# Mutating a minibinder against a cyanobacterial DUF4926 protein

The target is a DUF4926 domain-containing protein from Cyanobacteriota.

Target sequence: MSQPELFDIIELLVDLPNYHLRAGSQGAIVECFAEGEYEVEFANEEGETLELCTLSSEAFLVVWKASTKSWLSVSERLGAVLSRLSEERQQEVLEFARSVYSPEKSG

Starting binder: SPELRKRILRLYPGIPKGFAKDVISEFFPEISDEEYKNLSDEEKADLLVEIMRNEELREEYIKKHPRLRQSVEKVAEEIEEILQ

Co-folded model of the target and the binder:
Amino acid sequence: MSQPELFDIIELLVDLPNYHLRAGSQGAIVECFAEGEYEVEFANEEGETLELCTLSSEAFLVVWKASTKSWLSVSERLGAVLSRLSEERQQEVLEFARSVYSPEKSG
Amino acid sequence: SPELRKRILRLYPGIPKGFAKDVISEFFPEISDEEYKNLSDEEKADLLVEIMRNEELREEYIKKHPRLRQSVEKVAEEIEEILQ
């Protein structure tokens, strides 16, 4: 997974209660700082900036790449999160995936 | 040209909405928030291109918002690539 870049759209992986933002909120990168920190703009549908937050890459998932102008698939996003997890955490995800697996019934 | 207009219009969706609005509002303060909401993406793109092709206006904006230098320069570069 490439580094987060200017104008990538990200999705929060954590709540930011001081900014009234929840995990799943989407924002756009507007500045890349040294040491893996990013300025992220969260705006409403009218383009009004609601919050401008400095975040480390650990706090978010890239969901749209400005370089390719394309959304990452669910599979790609899941892979990106998994690659950042310890083997123990990866095992927990695998166990959950097994629990939701259900062969489609003909019917 | 119609092809150039299509390429410029494709640029605008990739620009953060708050960034675009803030830049346009800085240099077109006569446009109210309500009027801005009613602008098309093409109209917003035209306004942004007018600003970002102007080196003096870009530096003026960066002086007020030094943390946005990278964003301003990226948009200016993409516009110049389209215009080549």

All structures and outcomes here are computed rather than measured, and come from scoring the interfaces of predicted complexes.

## Trial 1: F19L

What happens when leucine replaces the binder's F19? The mutation is predicted to impair binding severely. F19 hydrogen-bonds through its backbone to target E41, while the mutant cannot be placed reliably on the target. Leucine has the same backbone, so the ring may help position it. The parent sequence, meaning the best design so far, stays unchanged.

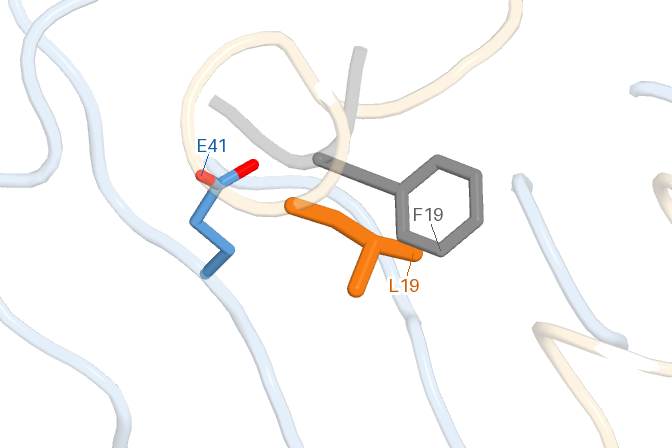
F19L beside target E41, with the old side chain gray, the new one orange and target residues blue. The close-ups each come from a single predicted structure, whose polar contacts are dashed; the text goes by what most predictions agree on, which may be fewer bonds.

## Trial 2: K74Y

How does tyrosine fare in place of the binder's K74? It is far inferior by the score. Lysine lies against target L6 and F7, probably using its flexible hydrocarbon stem. With the bulky ring, no convincing complex emerges.

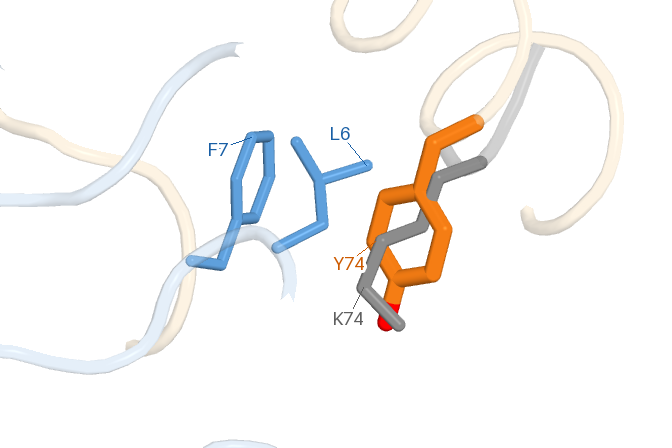
K74Y with target L6 and F7.

## Trial 3: L68Y

What does tyrosine do in place of the binder's L68? It is predicted to improve binding greatly. In this loop, leucine rests on target V30. Tyrosine keeps that contact, reaches target L52 and hydrogen-bonds to target E41. A ring tipped with a hydroxyl seems to suit a hydrophobic patch bordered by an acid. L68Y joins the parent sequence.

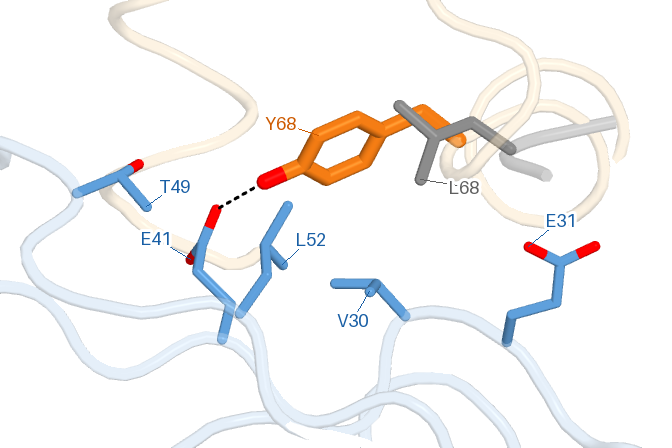
L68Y among target V30, E31, E41, T49 and L52.

## Trial 4: S71V

Does valine suit the binder's position 71? S71V is a much poorer predicted binder. Serine touches target F7 and hydrogen-bonds to the backbone of target V30. Valine touches both residues but has no hydroxyl for that bond. New contacts elsewhere, such as binder P13 with target W64, suggest that the binder shifts.

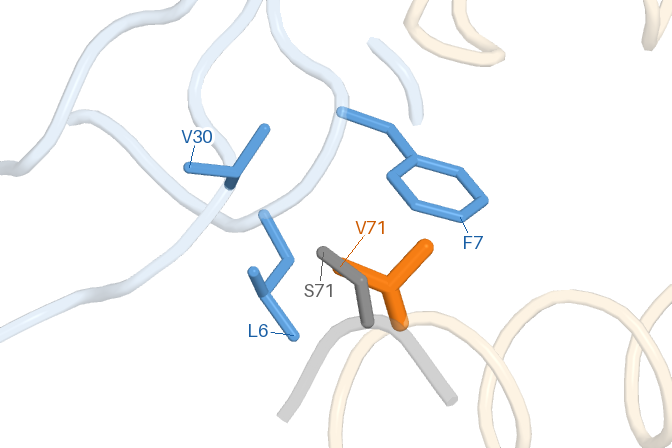
S71V with target L6, F7 and V30.

## Trial 5: S71L

What about leucine at the same position? S71L is predicted to be very damaging. Leucine meets target V30 but gives up both the hydrogen bond and the contact with target F7. Binder P16 also leaves that ring, which binder L11 and I15 now lie against.

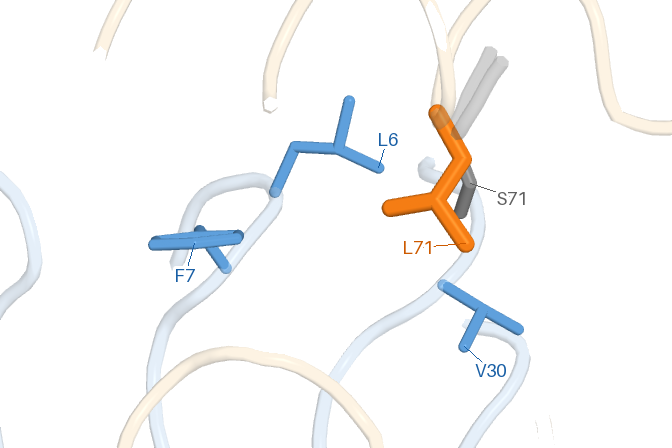
S71L near target L6, F7 and V30.

## Trial 6: K74M

Can methionine stand in for the binder's K74? The mutant is inferior by the score. Methionine preserves the packing against target L6 and F7, so the local contacts do not explain the drop. Both replacements tried here remove a positive charge, which may matter against this acidic target.

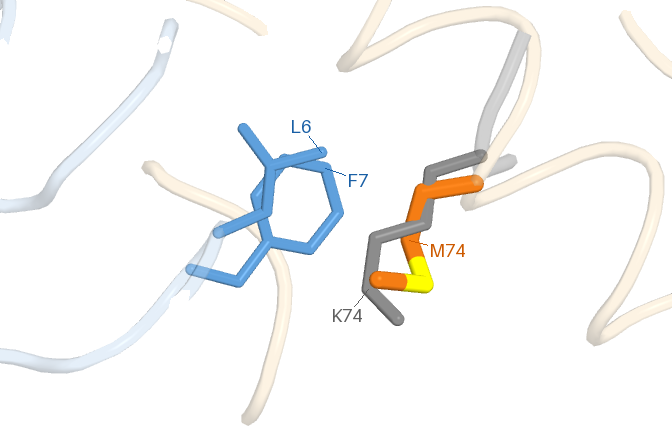
K74M beside target L6 and F7.

## Trial 7: R67E

What follows from reversing the charge of the binder's R67? R67E is predicted to impair binding. Glutamate still touches target L52, but arginine's salt bridge to target E39 disappears, and the acids may repel each other. Next door in the loop, binder Y68 loses its hold on target E41 and L52.

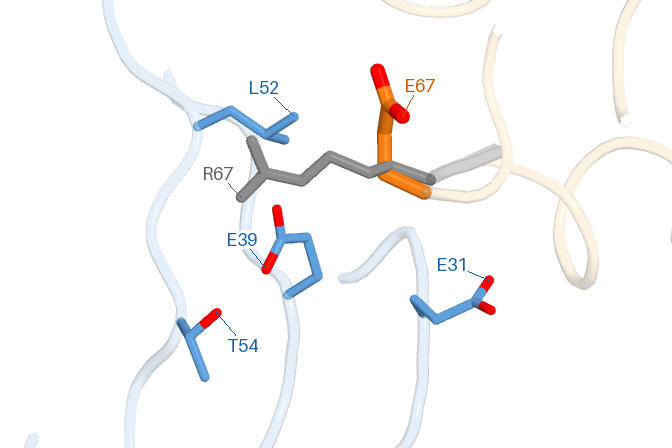
R67E with target E31, E39, L52 and T54.

## Trial 8: P16L

How does leucine compare with the binder's P16? By the score, it is far inferior. The loop proline nestles against target F7, A28 and V30, whereas leucine finds no lasting contact. The binder settles differently, with its Y12 against target F7, W64 and A66. Proline's compact, rigid ring probably provides both fit and loop shape.

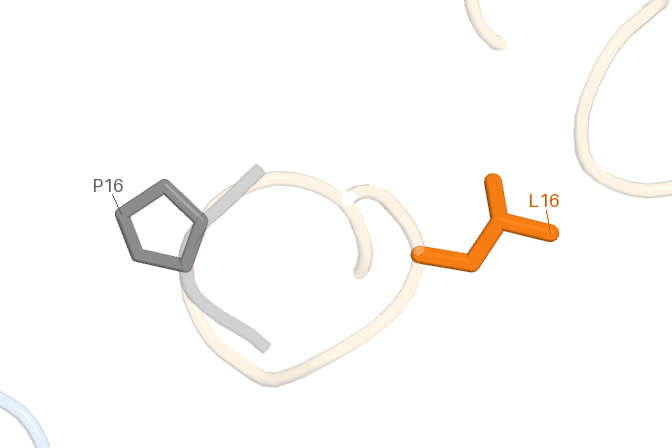
P16L, with the old binder laid onto the new pose.

## Trial 9: S71M

Is methionine a match for the binder's position 71? S71M is predicted to be highly damaging, and its placement on the target is uncertain. Valine, leucine and methionine are all larger than serine and lack its hydroxyl, so crowding, loss of the bond to target V30, or both could be responsible.

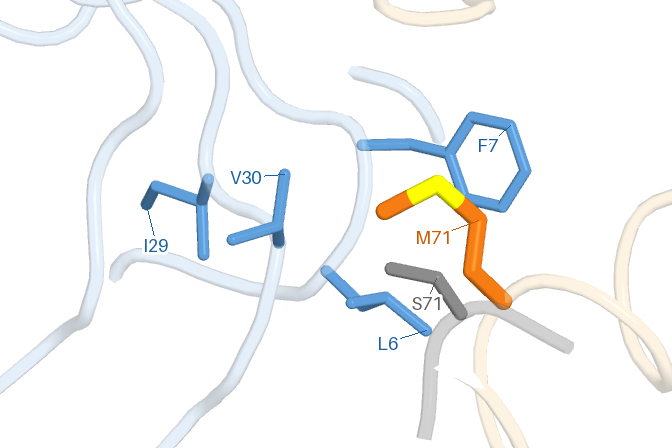
S71M with target L6, F7, I29 and V30.

## Trial 10: G18Y

What if the binder's G18 becomes tyrosine? The result is a far poorer predicted binder. Glycine's backbone hydrogen-bonds to target E41, while the mutant has no dependable binding arrangement. Such a close approach probably leaves no room for a large ring.

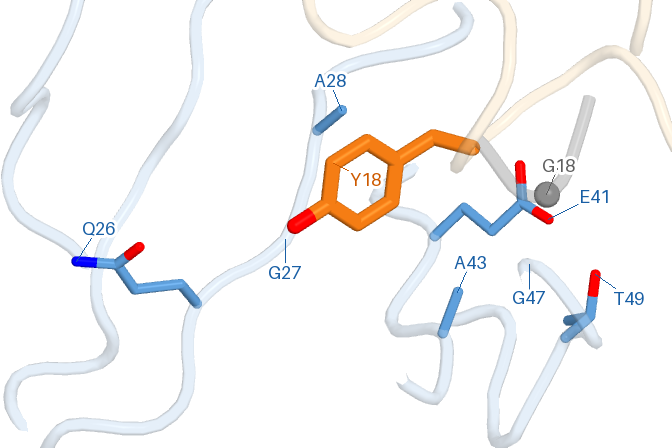
G18Y amid target residues including A28, E41, A43 and T49.

## Trial 11: V75W

Does tryptophan suit the binder's position 75? V75W is predicted to impair binding sharply. Valine sits against target F7, and with tryptophan the complex cannot be modelled with confidence. Aromatic rings can pair well, but this one may be too large for the space.

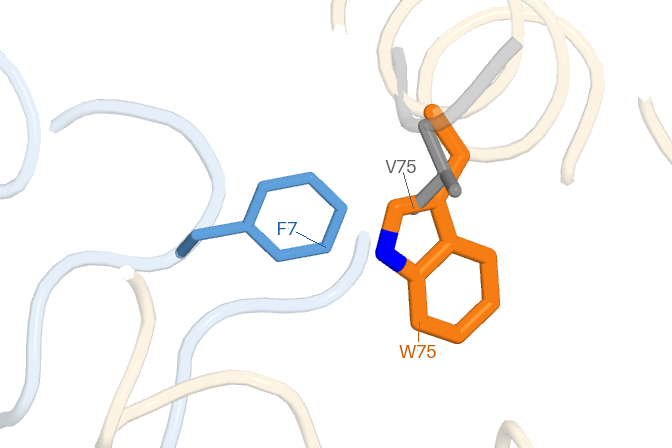
V75W beside target F7.

## Trial 12: I15T

What does threonine do in place of the binder's I15? It is predicted to be tolerated, scoring about level with the parent sequence. Isoleucine only grazes target F7, and threonine sits more firmly against it. Binder K17 gains a salt bridge to target E45, while binder D22 loses its hydrogen bond to target T49. Such gains and losses may cancel, and the parent sequence keeps isoleucine.

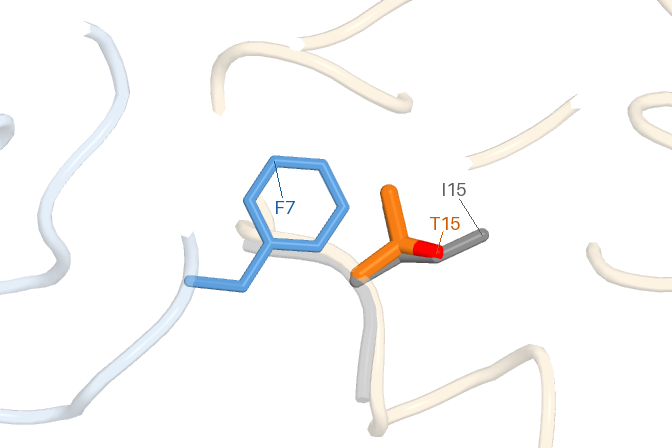
I15T beside target F7.

## Trial 13: D22N

What comes of swapping the binder's D22 for asparagine? D22N is predicted to be advantageous. Aspartate hydrogen-bonds to target T49 but puts a negative charge near target E41. The similarly shaped, neutral amide keeps the bond and presumably relieves the repulsion. The parent sequence now carries D22N and L68Y.

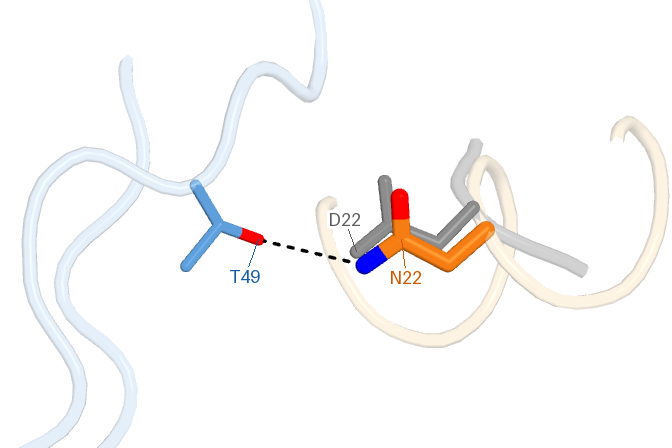
D22N with target T49.

## Trial 14: F19L

How does F19L fare in this parent sequence? It gives a poorer predicted binder, though the drop is smaller than in trial 1. Phenylalanine and leucine both touch target F7 and bond through the backbone to target E41. These contacts do not distinguish them, but the ring may fill the space or support its helix better.

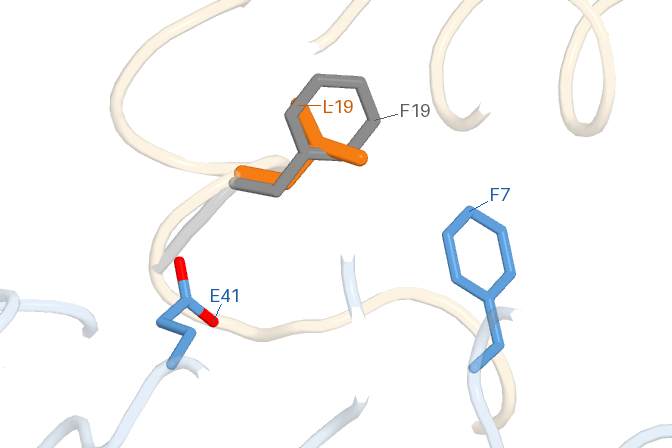
F19L with target F7 and E41.

## Trial 15: Q70F

Can phenylalanine take over from the binder's Q70? The mutant is far inferior by the score. Glutamine lies along target L6, E31 and C32, hydrogen-bonding to E31 and to the backbone of C32. Phenylalanine's side chain offers no comparable polar group, and no reliable docking is found.

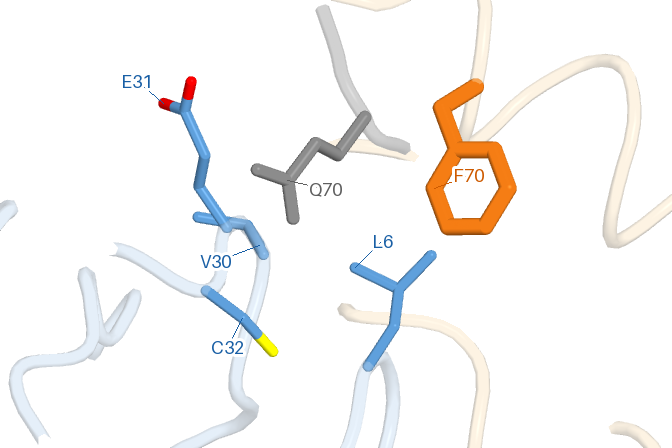
Q70F with target L6, V30, E31 and C32.

## Trial 16: Q70Y

What about tyrosine, with its hydroxyl, at that position? Q70Y is also predicted to be severely damaging, again leaving the binder's placement in doubt. A hydroxyl on a rigid ring apparently cannot reproduce the way glutamine's amide meets the backbone of target C32.

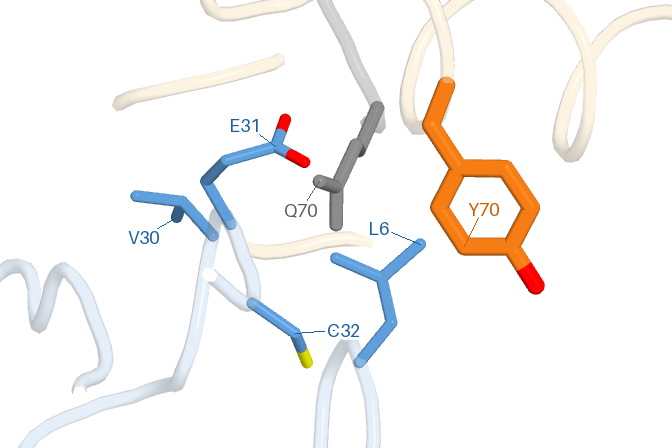
Q70Y near target L6, V30, E31 and C32.

## Trial 17: I15T

How does I15T fare now that the binder carries D22N? It is superior by the score and enters the parent sequence. Isoleucine and threonine both merely brush target F7, so the contacts leave the gain unexplained. Comparison with trial 12 suggests that a mutation's effect can depend on the rest of the sequence.

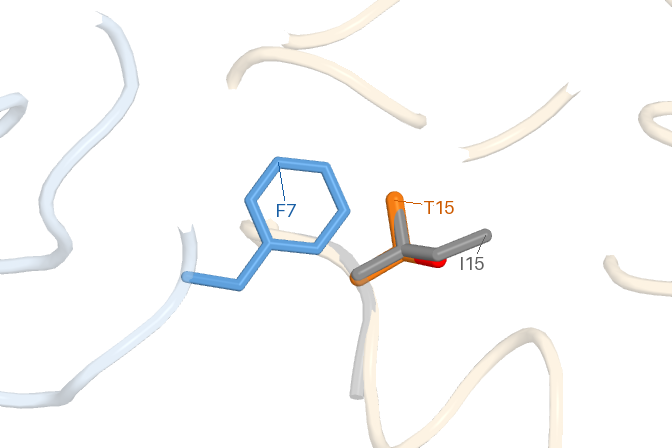
I15T near target F7.

## Trial 18: G14M

What happens when methionine replaces the binder's G14? Binding is predicted to be greatly impaired. Glycine skims target F7 and W64, while methionine skims target F7 and K69, and binder F19 loses its packing against target F7. The added side chain may disturb the adjoining loop while gaining little contact itself.

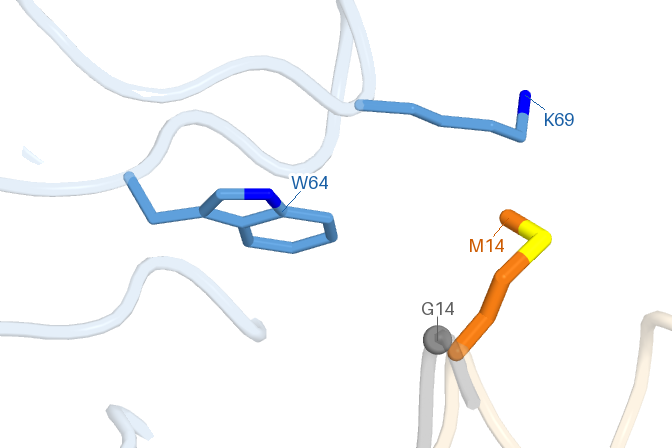
G14M with target W64 and K69.

## The final design

The best design overall carries I15T, D22N and L68Y. It is far superior to the starting binder by the score, and its interface is predicted with confidence.

Final sequence: SPELRKRILRLYPGTPKGFAKNVISEFFPEISDEEYKNLSDEEKADLLVEIMRNEELREEYIKKHPRYRQSVEKVAEEIEEILQ

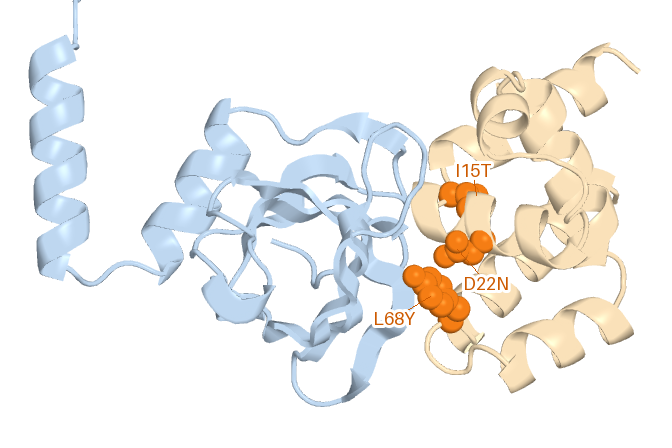
The final complex, with the target pale blue, the binder pale orange and the mutated side chains as orange spheres.

## What this target wants from a binder

The predictions favor a close fit over the hydrophobic surface formed by target L6, F7, A28 and V30. The binder covers it with a compact proline at 16, phenylalanine at 19, lysine's long stem at 74 and a modest valine at 75. Tyrosine at binder position 68 extends the packing to target L52 and bonds to target E41.

They also favor well-placed polar groups. The binder's small S71 and its amide-bearing Q70 bond to the target backbone at V30 and C32, while the backbone of binder G18 and F19 meets target E41. Near the target's acids, the preferred binder residues are a positive arginine at 67 and a neutral asparagine at 22. Threonine at 15 is favored alongside that asparagine, for no evident reason.

The predictions disfavor added bulk at binder positions 14, 16, 18 and 75, hydrophobic replacements at 70 and 71, and loss of the ring at 19 or the lysine at 74. They also weigh against acidic binder side chains facing target E39 or E41.